Q: How does a small protein grip a site where oily side chains mingle with charges of both signs? The target is an ABM domain-containing protein from Rhodopseudomonas, and the binder is a 90-residue minibinder.

Target sequence: METDQARAIHLKLRCRGPDGQDLIDYLREAAPFYQELPGVTIRLLRNVERPGEFVEIVEYATREAFDADQIRIAEDQQMLKLLGRWRALLTDPPVVEHYEDISTSIG

Starting binder: NEEKEELKKAIKFLEKIIENDYFPEEAREAAKKFLEFLKKHVDEAKEFLKKVIKKYPPKKRRILYYRFAQRLARNGDDVESLFKRINASL

Here is the predicted structure of the unmutated complex.
């Protein structure tokens, strides 16, 4: 198994309110906690035609960081408290996908 | 007995994945299938967990359980086929 491959979680989100400002405010506050785990970086993309819709991207520099964060997401009490606040901002369940970063395969 | 307690821990961990929609739907469905297999095939599950206990410290066991669900979601195999392959490789 290739164990050090960078990974990402993509979360396609539909937020309450016309521009999803509450999600932006949430991530400004929460992203430092997310990024306390080494190798974790957060990106946020807003849909240009539907500005209340976003893709949240959690990037992991290594498979080890990805694996550790799956455990934190499932079990860490502070993370679960934050995710409860996060989930309340959404009108629908998120669409969540996991990706390997294979960018080195294309140069 | 150690493997009985580990079985309870594995079940509780899988339940946490199943209930959390921050995980992909396919991984949650796979975690549910794995959970149901462990509950239904307790003797086989305990034999597997004896090997897991020997090979992995407590912190790494949950990573193993998550990786099982992830591979199950990916492979299209039924849970028993994947379980037999992974159990044989320990």
């Amino acid at each position: 198994m290739e164990t050090d491959q960078a990974r990402a979680i993509h979360l396609k989100l539909r937020c309450r309110g016309p521009d999803g400002q509450d999600l932006i405010d949430y991530l400004r506050e929460a992203a430092p906690f997310y990024q306390e785990l080494p190798g974790v970086t957060i990106r946020l993309l807003r849909n240009v035609e539907r500005p209340g819709e976003f893709v949240e991207i959690v990037e992991y520099a290594t498979r080890e960081a990805f694996d550790a964060d799956q455990i934190r997401i499932a079990e860490d009490q502070q993370m679960l408290k934050l995710l409860g606040r996060w989930r309340a901002l959404l009108t629908d369940p998120p669409v969540v996908e996991h990706y390997e970063d294979i960018s080195t395969s294309i140069g | 007995n150690e493997e009985k307690e580990e079985l309870k821990k594995a079940i509780k961990f899988l339940e946490k994945i199943i209930e959390n929609d921050y995980f992909p739907e396919e991984a949650r469905e796979a975690a549910k299938k794995f959970l149901e297999f462990l509950k239904k095939h307790v003797d086989e599950a305990k034999e597997f967990l004896k090997k897991v206990i020997k090979k992995y410290p407590p912190k790494k066991r949950r990573i193993l359980y998550y990786r099982f669900a992830q591979r199950l979601a990916r492979n299209g195999d039924d849970v028993e086929s994947l379980f037999k392959r992974i159990n044989a490789s320990l």

A: It has to cover the oily surface without stranding the polar groups nearby. Here the binder's first and fourth helices lie against a helical stretch of the target, while a loop containing binder Y22 and F23 reaches between target helices and strands. All structures and outcomes are computed, with no experiment behind them. Each design is built on the best design so far and compared with it, and its substitutions, always in the binder, carry forward only if it comes out ahead.

Q: In the first helix, binder K16 forms a salt bridge with target E75. What does K16F do?

A: Predicted binding is sharply reduced. F16 settles against target I73, A74 and L80, but the salt bridge disappears, as do the hydrogen bonds from binder N20 and Y22. The bulky ring probably finds its new contacts by disturbing the neighboring loop.

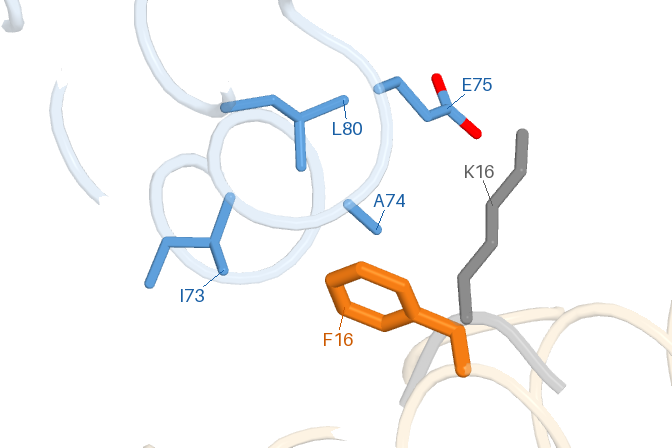
K16F near target I73, A74, E75 and L80, with the old side chain gray, the new one orange and target residues blue. In every panel, a dashed line is a polar contact in that particular model; only those that persist from model to model count as bonds in the text.

Q: Binder Y22 nestles among target L11, I73, L83 and W86 and hydrogen-bonds to target E56. How does Y22E fare?

A: It underperforms badly in silico. E22 loses target L11 and the bond to E56. A carboxylate likely suits neither the oily pocket nor the acid already there.

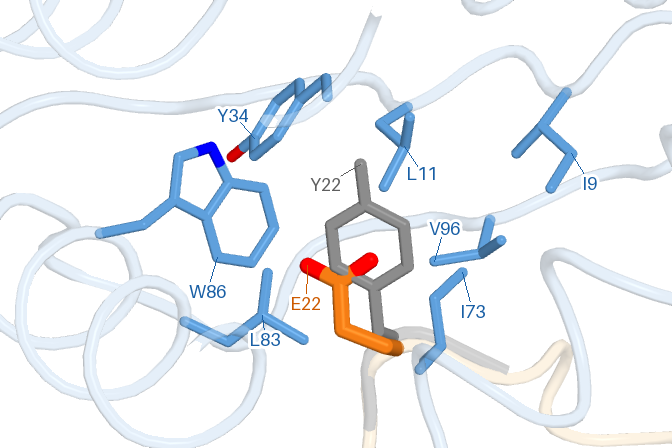
Y22E among target L11, I73, L83 and W86.

Q: What about D21T/F23A/R62K/Y66F? Binder D21 pairs with target R87, and binder F23 covers target Q70, I73 and A74. In the fourth helix, binder R62 pairs with target E75 and binder Y66 hydrogen-bonds to target H98.

A: The set is strongly disfavored by the calculation, which finds no reliable binding arrangement. Removing a charge, a ring and a hydroxyl together may be too much, but no single substitution can be blamed.

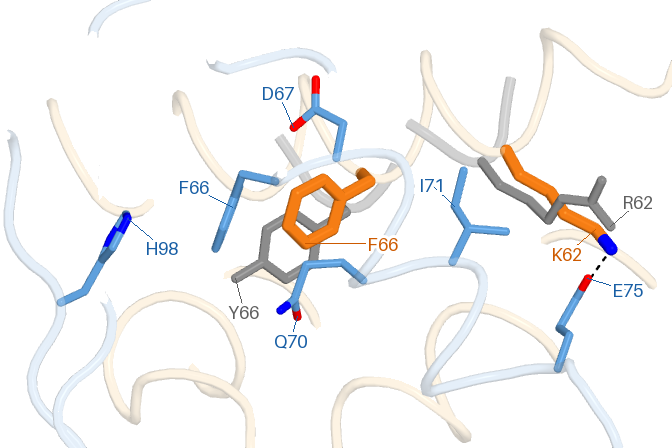
Y66F and R62K with target F66, Q70, I71, E75 and H98.

Q: D21L/Y22I/F23I/R67H replaces those three loop residues along with binder R67, which pairs with target D67 but sits near the like-charged target R63. What happens?

A: It is predicted to be highly deleterious, and the binder's placement becomes uncertain. Branched aliphatic side chains may be poor stand-ins for the rings, though the loss of charged partners could matter as well.

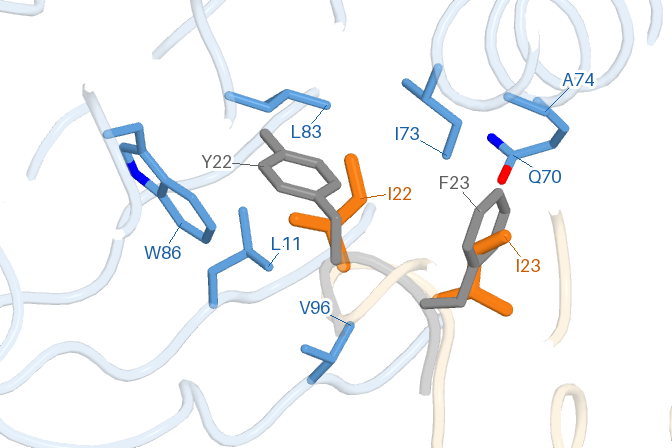
Y22I and F23I near target L11, I73, A74, L83 and W86.

Q: Binder N20 hydrogen-bonds to the backbone of target I73. How does N20D/Y22R/R62L/Y66M do, given that it also changes the residues bonded to target E56, E75 and H98?

A: It is computed to be very unfavorable. Binder R22 keeps the pocket contacts and forms a salt bridge with target E56, but D20, L62 and M66 lose their predecessors' polar links, and binder F23 leaves target I73 and A74. The new ion pair apparently cannot compensate.

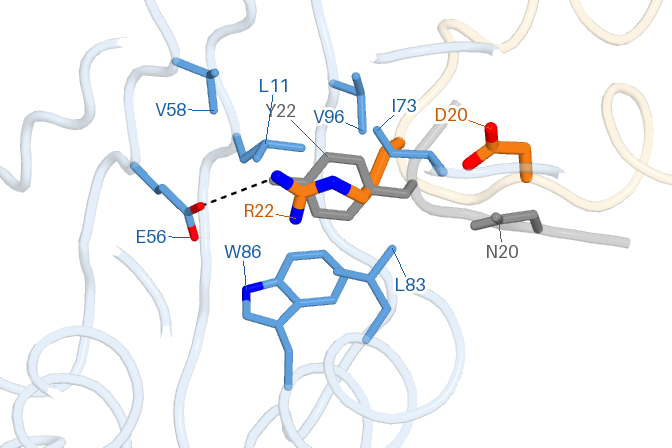
Y22R and N20D near target L11, E56, I73, L83 and W86.

Q: And K4E/Y22F/P24A/E47K? Binder K4 and E47 have no lasting target contact, Y22 occupies the pocket, and P24 rests against target V96 and H98.

A: Predicted binding is greatly reduced. Binder F22 and A24 keep the same nonpolar contacts, but phenylalanine cannot hydrogen-bond to target E56. That loss, or a looser loop without proline, could be responsible, and the distant charge swaps cannot be excluded.

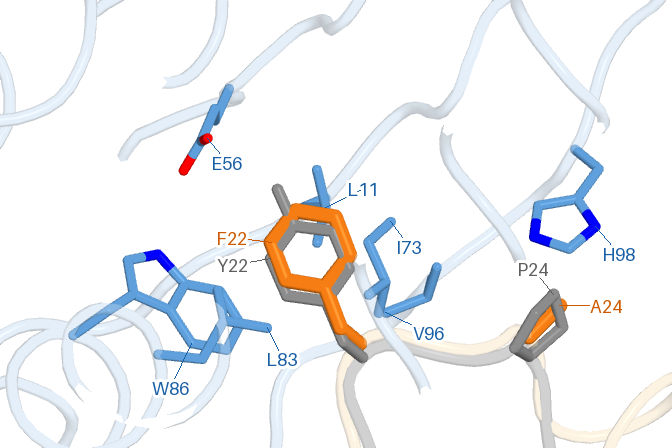
Y22F and P24A with target L11, E56, W86, V96 and H98.

Q: Binder F13 touches target I71 and E75, and binder I63 touches target D67 and I71. What comes of F13W/K16G/F23L/I63L, which also alters the lysine at target E75 and the ring over target I73?

A: It underperforms by a wide margin in silico, with no dependable model of the complex. Tryptophan may crowd the site and glycine may weaken the helix, but both are conjectures.

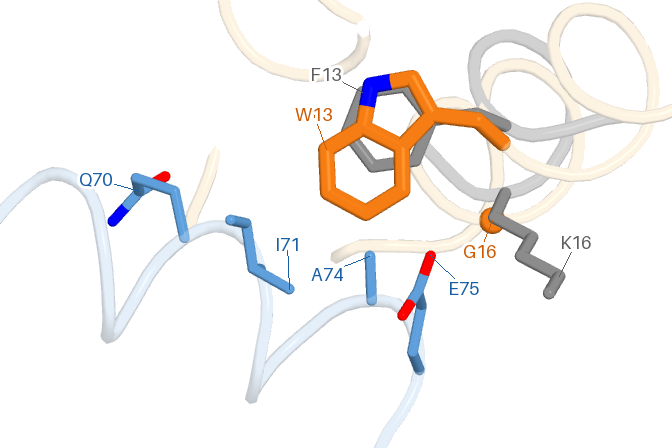
F13W and K16G beside target Q70, I71, A74 and E75.

Q: What does F23Q do alone, replacing the ring that lies across target Q70, I73 and A74?

A: The calculation disfavors it. Binder Q23 hydrogen-bonds to target Q70 but gives up the ring's packing, while binder K16 and Y66 lose their links to target E75 and H98. The broad ring probably helps seat the whole interface.

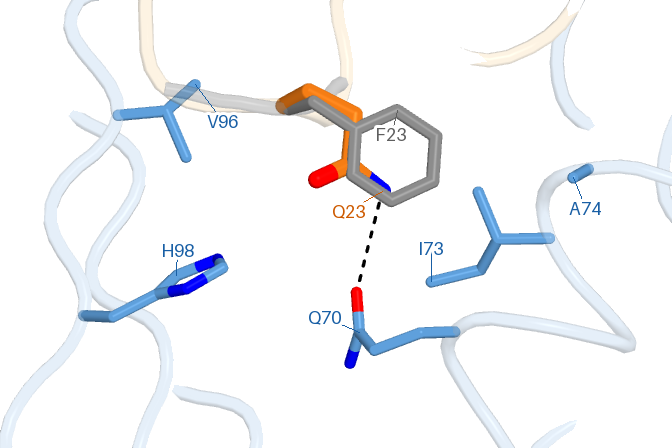
F23Q near target Q70, I73 and A74.

Q: The binder has its own Q70, hydrogen-bonded to target R63. How does N20T/F23L/P24E/Q70K fare, changing it along with loop residues that meet target I73, A74 and V96?

A: It is predicted to be severely deleterious, and no trustworthy pose emerges. Lysine could be repelled by target R63, and glutamate seems ill suited to target V96, though these effects cannot be separated.

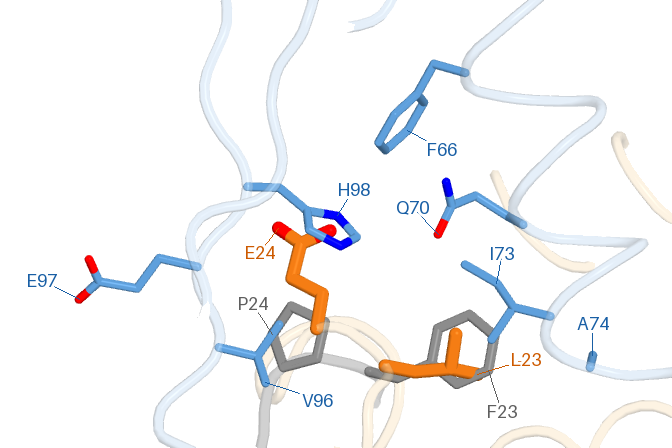
P24E and F23L laid onto the earlier design's pose, near target I73, A74, V96 and H98.

Q: What if that glutamine facing target R63 changes by itself, as Q70E?

A: Predicted binding is improved, making this the best design so far. Binder E70 forms salt bridges with target R7 and R63. Glutamate is nearly the same shape as glutamine, so it likely adds charge complementarity without disturbing the fit.

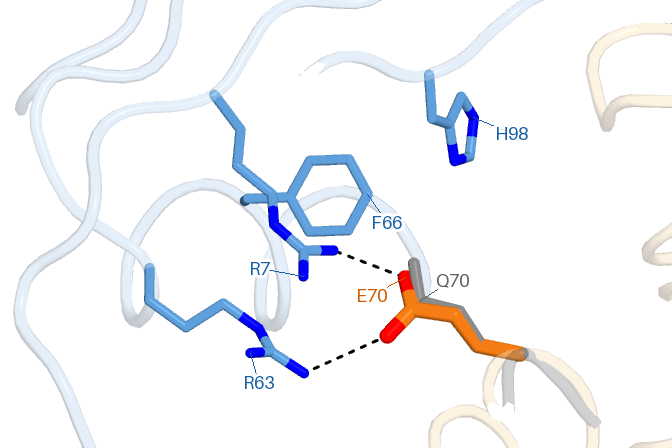
Q70E with target R7, R63, F66 and H98.

Q: With E70 carried forward, binder F13 contacts target I71, A74 and E75. What is the effect of F13H?

A: It is computed to be highly unfavorable. H13 hydrogen-bonds to target E75 but no longer covers I71 or A74, suggesting that nonpolar contact matters more here than an extra polar bond.

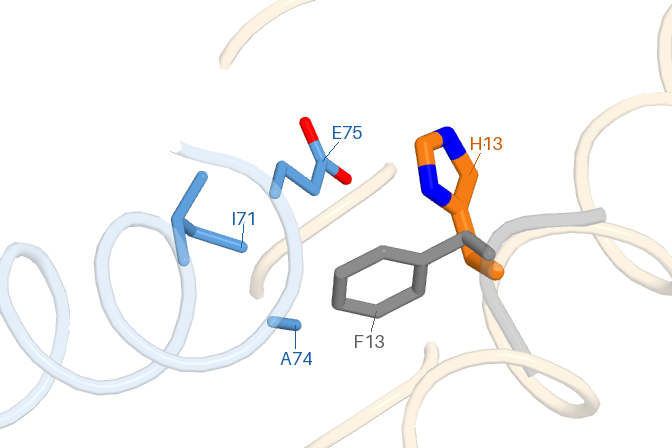
F13H beside target I71, A74 and E75.

Q: In this background, binder R74 pairs with target E100. What about K16D/F23M/I63V/R74E, which also changes the residues against target E75, I73 and I71?

A: The calculation strongly disfavors it. The salt bridges to target E75 and E100 vanish, binder M23 retains only target I73, and binder V63 only target D67. Placing acids near target acids while thinning the packing plausibly explains the drop.

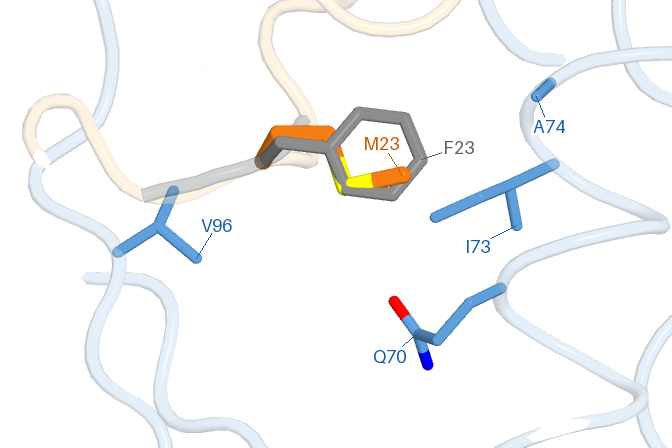
F23M near target Q70, I73, A74 and V96.

Q: K16E/D21R/Y22K/V52T alters the partners of target E75 and R87, the pocket tyrosine, and binder V52, which has no consistent target contact. How does it do?

A: Predicted binding is drastically reduced, with no credible placement of the binder. Both charge reversals would turn attraction into repulsion, and lysine may fill the pocket poorly.

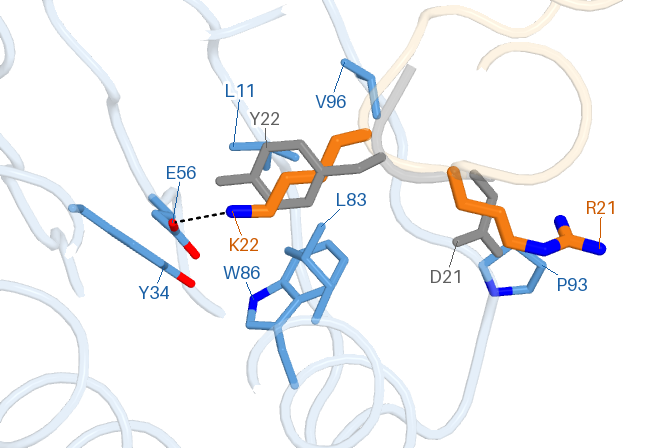
Y22K and D21R near target L11, E56, L83, W86 and P93.

Q: What about F13L/K16N/R62K/I63V? All four binder residues meet the target helix carrying I71 and E75, and K16 and R62 both pair with that glutamate.

A: This design outperforms in silico and becomes the best design so far. Binder L13 still touches target I71 and E75, N16 hydrogen-bonds to the backbone of target A74, and K62 keeps a salt bridge to target E75. Binder V63 touches only target D67, and binder Y66 gains contact with target F66. Smaller side chains may let the helices sit more snugly, but the credit belongs to the set, which is carried forward whole.

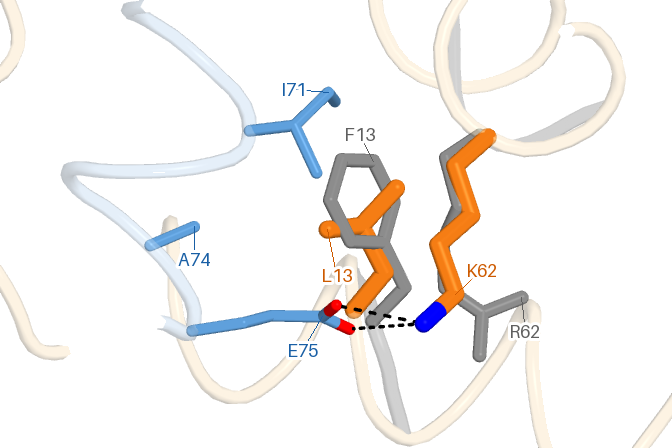
F13L and R62K with target I71, A74 and E75.

Q: Binder I17 and R74 now only graze target A74 and E100, respectively, while binder Y22 holds the pocket and binder Y66 lies against target F66 and Q70. What does I17L/Y22F/Y66L/R74K do?

A: It is predicted to be deleterious. Binder F22 adds contact with target V58 but lacks the bond to E56. Binder L66 trades target F66 for I71, which binder L13 loses, and binder L17 and K74 make no stable contact. The missing hydroxyl at position 22 is again a suspect, though it is never changed alone.

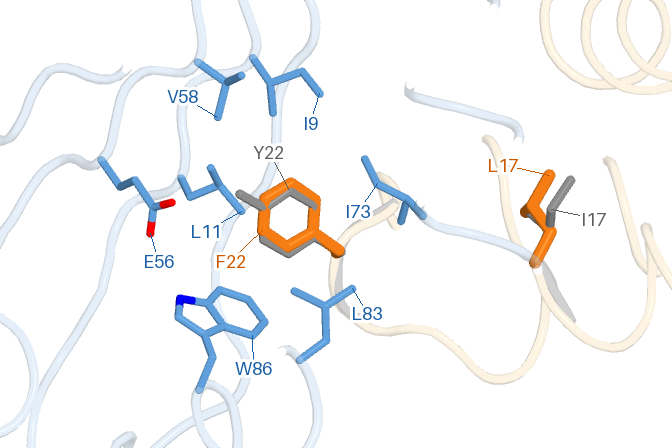
Y22F and I17L near target L11, E56, V58, I73 and W86.

Q: Binder F23 still spans target Q70, I73 and A74. How does F23Y compare?

A: Predicted binding is essentially unchanged, so F23 stays. Y23 keeps contact with target Q70 and I73 and hydrogen-bonds to the backbone of target Q70 and A74. Those bonds may just repay the cost of taking the hydroxyl out of water.

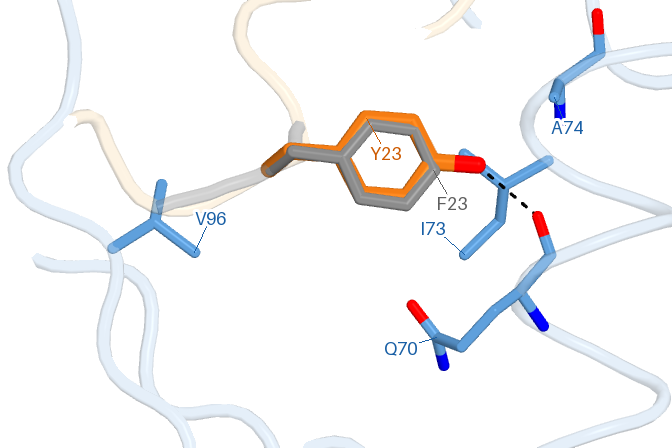
F23Y with target Q70, I73, A74 and V96.

Q: What happens with L13I/Y66H/R67L/E70L? Binder L13 touches target I71 and E75, binder Y66 touches target F66 and Q70, binder R67 pairs with target D67, and binder E70 pairs with target R7 and R63.

A: It underperforms heavily in silico. Binder I13, L67 and L70 only brush the target, and binder H66 shifts to target I71. The fourth helix probably suffers from losing these salt bridges with little packing in return.

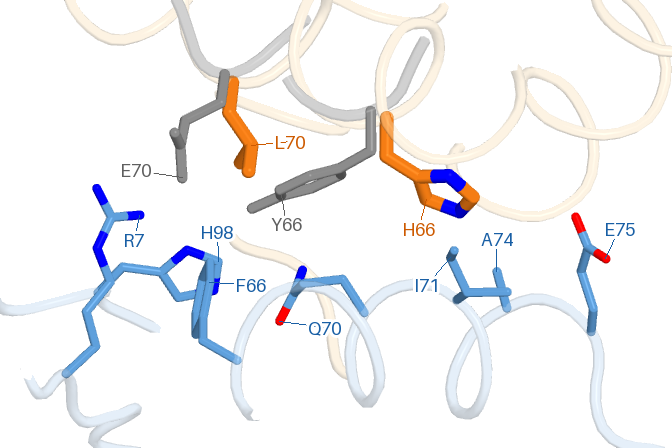
Y66H and E70L near target R7, F66, Q70, I71 and H98.

Q: Which design is best overall?

A: The one carrying F13L/K16N/R62K/I63V/Q70E. It far outperforms the starting binder in silico, and its interface is predicted with confidence.

Final binder: NEEKEELKKAIKLLENIIENDYFPEEAREAAKKFLEFLKKHVDEAKEFLKKVIKKYPPKKRKVLYYRFAERLARNGDDVESLFKRINASL

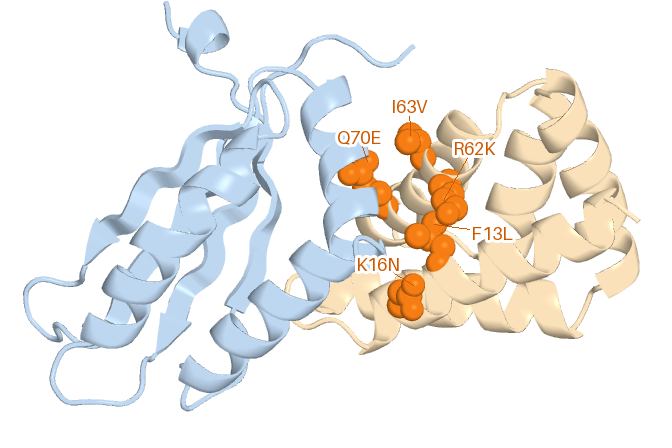
The final complex, with the target pale blue, the binder pale orange and side chains that differ from the start as orange spheres.

Q: What does this target want from a binder?

A: The predictions favor an aromatic loop flanked by matched charges. At binder position 22 they favor tyrosine, which fills the pocket of target L11, I73, L83 and W86 while bonding to E56, and at 23 either phenylalanine or tyrosine. Binder N20, D21 and P24 support the loop at target I73, R87 and V96, although none is changed in isolation.

On the helices, they favor glutamate at binder 70, facing target R7 and R63, and a nonpolar residue such as leucine at 13, against target I71. The best model also has a positive charge at binder 62 for target E75, arginine at 67 for target D67 and tyrosine at 66 against target F66, with the compact N16 and V63 favored as part of a set.

The predictions argue against an acid in the pocket, a bulky ring at binder 16, like charges facing each other, and giving up nonpolar coverage at binder 13 or 23 for a lone hydrogen bond.